# Reshaping a minibinder against CRTAM

The target is the Ig-like V-type domain of human cytotoxic and regulatory T-cell molecule (CRTAM), and the binder is a helical minibinder of 70 residues.

Target sequence: SLTNHTETITVEEGQTLTLKCVTSLRKNSSLQWLTPSGFTIFLNEYPALKNSKYQLLHHSANQLSITVPNVTLQDEGVYKCLHYSDSVSTKEVKVIV

Starting design: DPLRRPRELTKKFLEAAERVFKKLVRIIERKEKRGEKASPDSREFARRYERFVKDVREELEELDRRVAAQ

Predicted starting complex, target first:
Amino acid sequence: SLTNHTETITVEEGQTLTLKCVTSLRKNSSLQWLTPSGFTIFLNEYPALKNSKYQLLHHSANQLSITVPNVTLQDEGVYKCLHYSDSVSTKEVKVIV
Amino acid sequence: DPLRRPRELTKKFLEAAERVFKKLVRIIERKEKRGEKASPDSREFARRYERFVKDVREELEELDRRVAAQ
């Protein structure tokens, strides 16, 4: 499934942005966070090699939550959380700085 | 050894990415067995994901070459 869930978060420059992705509990699922540019931030608990700014907050079978400390205007945009199970679903978070 | 942790993390990342790619293929195959045609978007996503997996594998191979050069 390509079901989208969209929310908007406003955060002030210099603050910490928290991105939470909570899904239904599914067997053998995987979770992935993408930047607005489409680059992977985390796949499950594993950071992408170029991941220099993003931190893991929590990972479980149905949650992938990350933080972005010291937010700047360049962090603005639509982040995507992908949930891979017997189908694919997407949560979009529009971040305004 | 400054290369050990980045290499190990990249290996685990690759294994996770390979599992996702297999799921994407299985999703498409399951639809076809039900007599449904998988959408062009689903096939394109799987192809892009396959390329993503190849890119991660190349990163791991580069780390392997750096370890061998020590």

The site spans a set of strands and their neighbouring loops. The target's strands present Q32, T40, L43, L82, Y84 and V88. One loop carries Y46, P47, A48 and K50, and another carries S85, D86 and S87.

All structures and outcomes here are computed, not measured. Each variant is built on, and compared with, the best design so far, called the incumbent. Edits always refer to binder residues.

## 1. F13->L

F13, on helix 1, rests against the target's T40, L43, Y46, P47 and A48. With leucine there, the variant ranks higher and becomes the incumbent.

L13 keeps L43, Y46 and A48. On helix 2, F45 gains the target's L82, F52 gains A48, and E59 trades L49 for K50. The smaller hydrophobic side chain may let that helix settle more snugly.

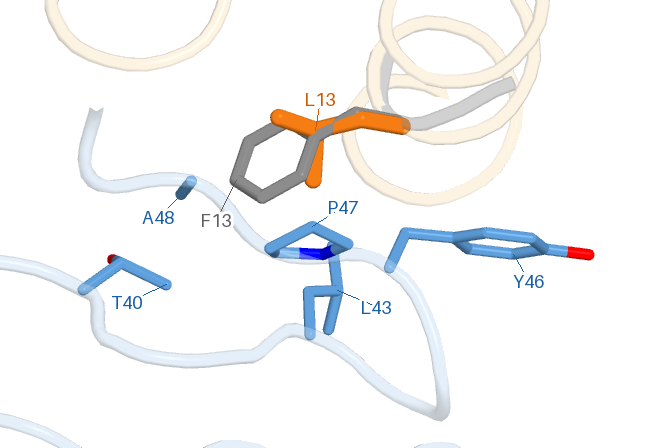
F13->L near target T40, L43, Y46, P47 and A48, with the old side chain gray, the new one orange and target residues blue. The close-ups each come from a single predicted structure, whose polar contacts are dashed; the description keeps to bonds found in a majority of the models.

## 2. L13->S / F45->W

L13 sits among the target's L43, Y46 and A48, while F45 meets L82 and Y84. Predicted affinity is far lower, and no reliable pose emerges.

A small polar serine could leave a hydrophobic patch uncovered, and tryptophan could crowd its neighbours, but their effects cannot be separated.

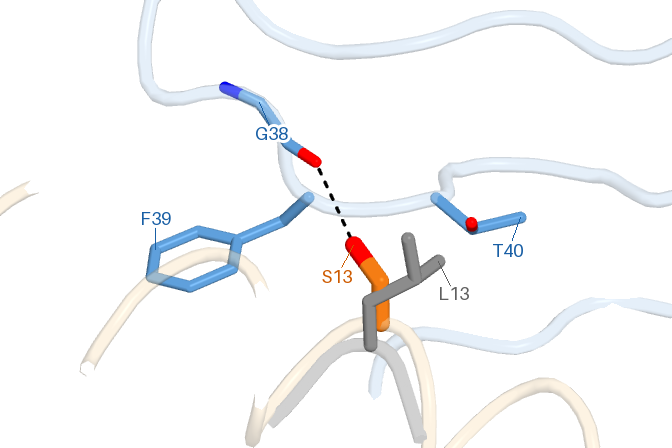
L13->S with target G38, F39 and T40, the old binder superimposed on the new pose.

## 3. I27->M / R34->G

I27 lies against the target's D86 and S87; R34, also on helix 1, has no lasting contact. The ranking hardly moves, so the incumbent stays.

The longer methionine also reaches the target's V88, while binder F45 loses L82. These shifts may offset each other.

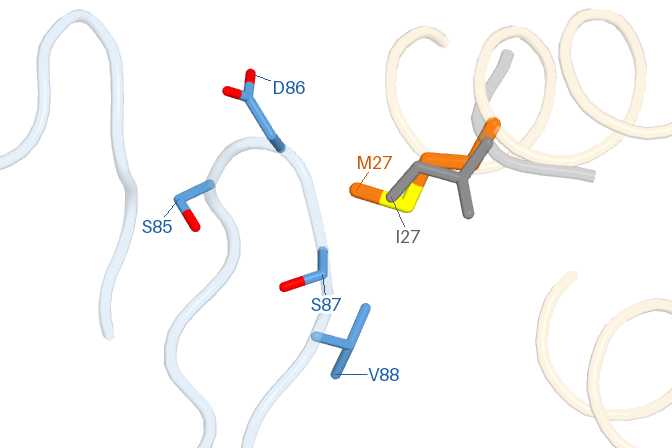
I27->M beside target S85, D86, S87 and V88.

## 4. R19->A / R48->E

R19 on helix 1 grazes the target's N44, and R48 on helix 2 has no steady partner. Predicted affinity is essentially unchanged, and neither edit is kept.

Neither new residue engages the target, although binder K23 gains a hydrogen bond to S30. Both arginines appear dispensable at the interface.

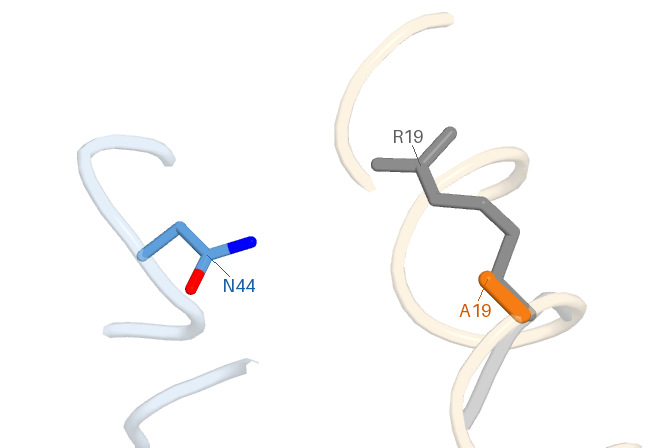
R19->A next to target N44.

## 5. V20->L / K23->T

On helix 1, V20 contacts the target's L43 and Y84, and K23 hydrogen-bonds to the backbone of N28. The modelled interface deteriorates sharply.

L20 adds the target's S30, but T23 loses the backbone bond and only brushes S85. Binder Y49 also loses its hydrogen bond and packing with Q32. Threonine is probably too short to replace lysine, and leucine's bulk may shift the binder.

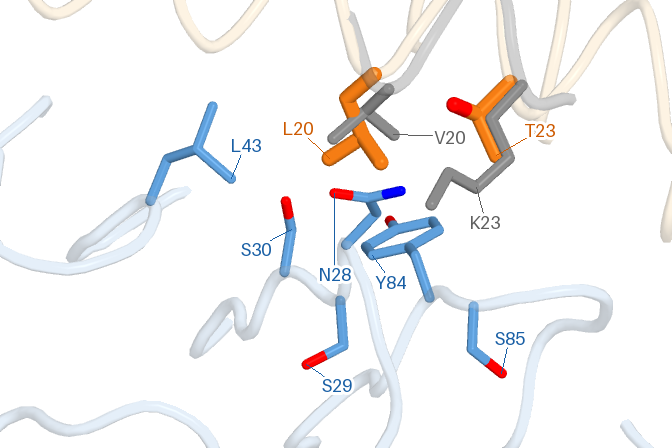
V20->L / K23->T among target N28, S30, L43, Y84 and S85.

## 6. L9->T / I27->L / D55->E

L9 on helix 1 skims the target's Y46, I27 meets D86 and S87, and D55 on helix 2 has no stable contact. The variant ranks level with the incumbent and is set aside.

T9 settles against the target's P47, and binder K23 bonds to the backbone of S85, but L27 only grazes D86, S87 and V88. Small gains may balance looser packing.

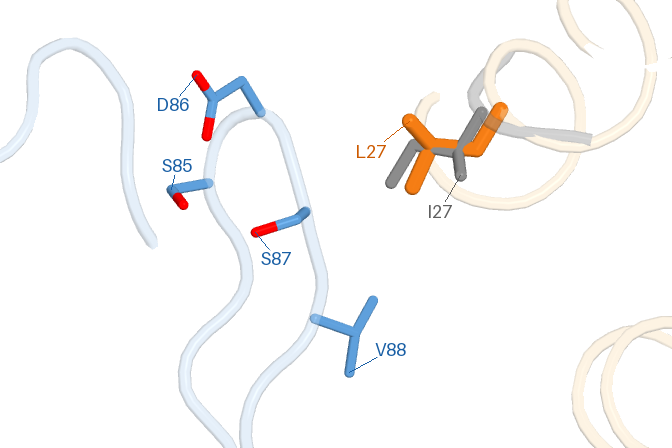
I27->L alongside target S85 through V88.

## 7. K12->V / L13->I / A16->F

These helix 1 residues all touch the target's Y46; L13 and A16 also meet L43, and L13 reaches A48. The variant is predicted to bind far more weakly.

Its pose is too uncertain to describe. Phenylalanine plausibly overfills alanine's space, and beta-branched valine and isoleucine suit a helix less well, but no single edit can be blamed.

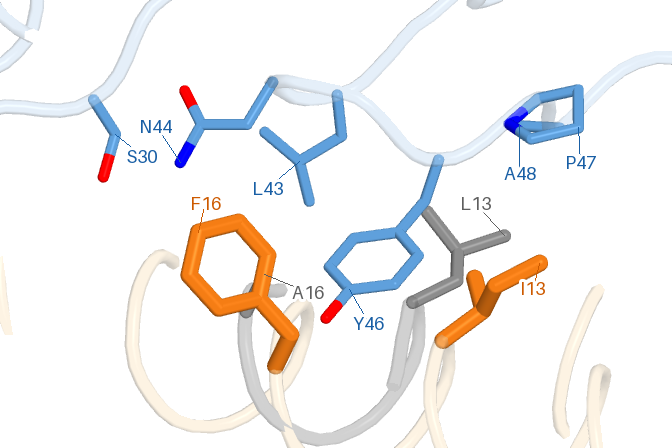
L13->I / A16->F with target L43, Y46, A48 and nearby residues.

## 8. P6->E / D41->E / Y49->M

P6 on helix 1 and D41 on helix 2 lack steady contacts, while Y49 leans on the target's Q32 and hydrogen-bonds to it. The modelled interface improves slightly, and all three edits carry forward.

E6 just reaches the target's K50, E41 meets L2, and M49 lightly touches Q32 and Y84. Binder F45 loses Y84. The new peripheral contacts may help, with glutamate suiting the positive K50, and the Q32 bond seems not to be essential.

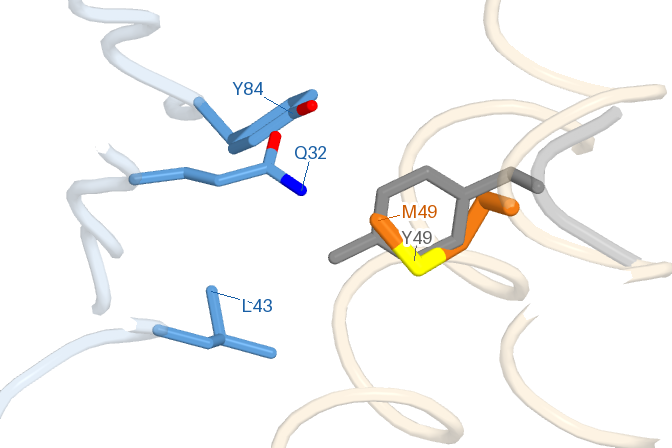
Y49->M near target Q32, L43 and Y84.

## 9. L9->T

L9, in glancing contact with the target's Y46, now changes alone. Predicted affinity stays about the same, and leucine is retained.

T9 again meets the target's P47, while binder R66 comes close to the similarly charged K50. This position appears to tolerate either side chain.

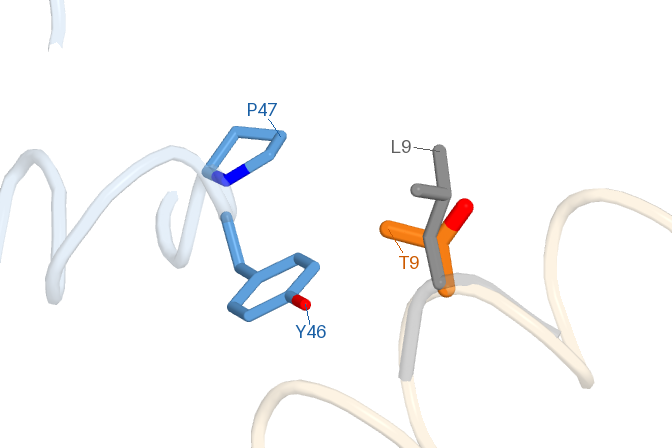
L9->T beside target Y46 and P47.

## 10. I27->M / S42->L

I27 touches the target's D86 and S87, and S42 on helix 2 has no regular partner. This pair ranks slightly higher and gives a new incumbent.

M27 adds the target's V88, which L42 also brushes. Since methionine brought no net gain in variant 3, the benefit may depend on L42 sharing this hydrophobic spot, or on the edits adopted in between.

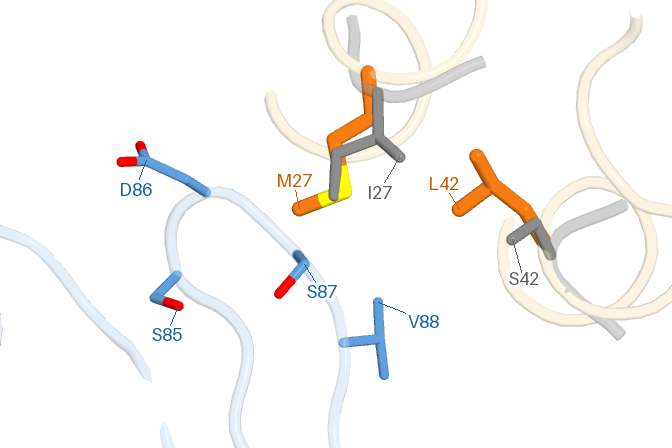
I27->M / S42->L around target S85, D86, S87 and V88.

## 11. L13->V / F45->W / F52->Q

L13 contacts the target's L43, Y46 and A48, F45 covers L82 and V88, and F52 lies on T40 and A48. Predicted affinity is lower.

V13 retains only the target's Y46, which binder A16 loses. W45 meets the target's L2, L34 and L82, and Q52 hydrogen-bonds to T40. The new contacts probably fail to repay the hydrophobic packing lost around L43 and A48.

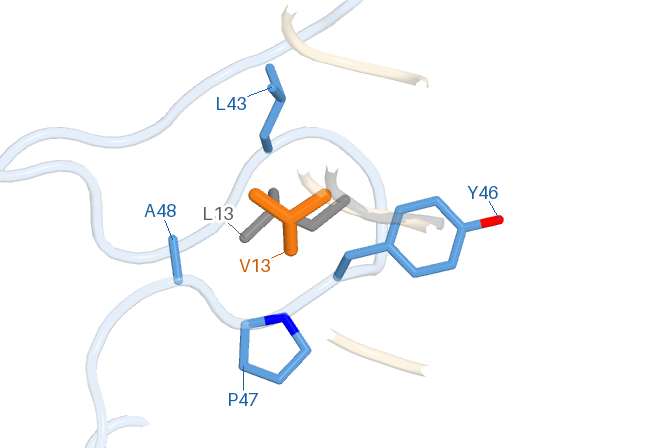
L13->V facing target L43, Y46, P47 and A48.

## 12. K12->W / F52->Y

K12 lies along the target's Y46, and F52 against T40 and A48. The variant ranks lower.

W12 keeps the target's Y46, but binder L13 loses it. Y52 holds only T40, and binder E59 parts from K50. Despite added contacts from binder E6 and K23, the bulky indole or the extra hydroxyl may disturb the fit against this loop.

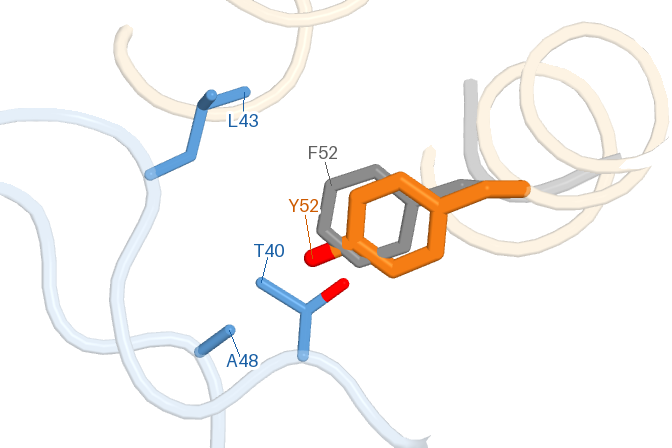
F52->Y with target T40, L43 and A48.

## 13. L9->T / F45->L

L9 grazes the target's Y46, while F45 sits over L82 and V88. The modelled interface is about as good as before, leaving the incumbent in place.

T9 meets the target's P47, and L45 keeps L82 and V88 while adding Y84. An aromatic ring seems unnecessary on this hydrophobic patch.

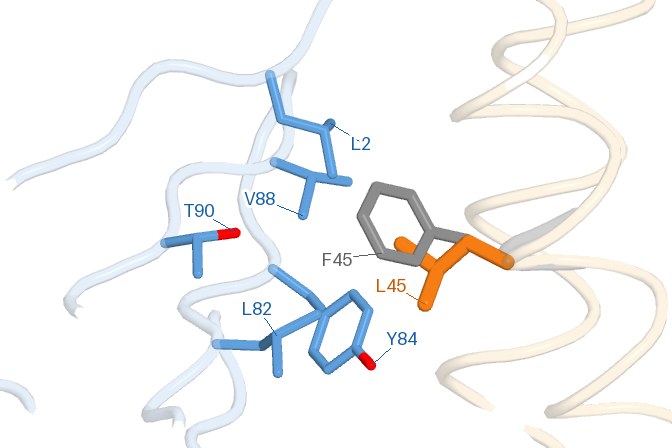
F45->L among target L2, L82, Y84, V88 and T90.

## 14. M27->I / E59->T

M27 spans the target's D86, S87 and V88, and E59 on helix 2 rests against K50. The variant is predicted to bind slightly more weakly.

I27 gives up V88 and T59 has no steady contact, although binder E41 gains hydrogen bonds to the target's S1 and the backbone of L2. Shorter reach, the loss of a favourable charge pair, or both could explain the dip.

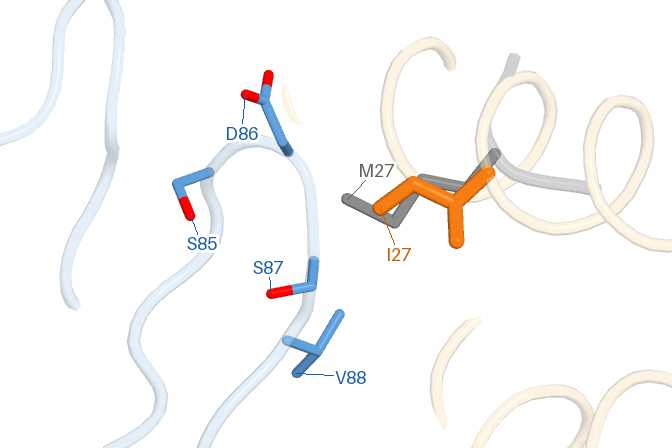
M27->I next to target S85, D86, S87 and V88.

## The final design

Variant 10 is the best overall and ranks far higher than the start. It carries P6->E / F13->L / I27->M / D41->E / S42->L / Y49->M.

Final sequence: DPLRRERELTKKLLEAAERVFKKLVRMIERKEKRGEKASPELREFARRMERFVKDVREELEELDRRVAAQ

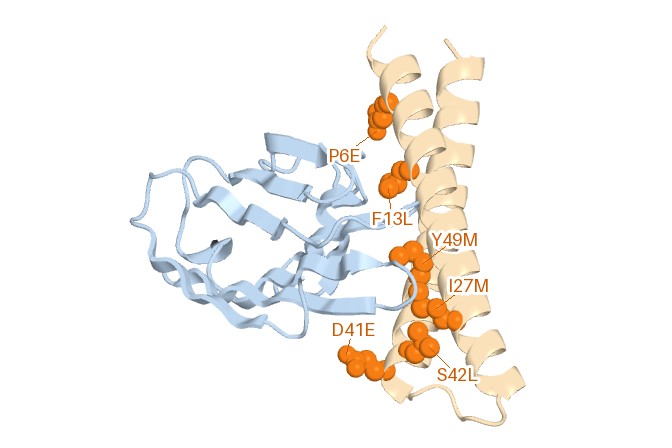
The final complex, with the target pale blue, the binder pale orange and side chains that differ from the start as orange spheres.

## What CRTAM wants from a binder

The predictions favor closely fitted hydrophobic packing around the target's L43, Y46 and A48. Leucine at binder position 13 has the clearest support, as the only edit to improve the ranking alone. The best design surrounds it with K12, a small A16 and a nonpolar F52.

Further along, binder V20 and L24 cover the target's Y84, and the long K23 reaches the backbone of N28. Either phenylalanine or leucine at position 45 suits the target's L82 and V88. More tentatively, the predictions favor methionine at 27 reaching V88, and glutamate at 59 beside K50.

The warnings come from combined edits, so each is provisional. The predictions favor avoiding small or beta-branched residues at 13, extra bulk at 12, 16 or 20, a short side chain at 23, and polar groups at 52.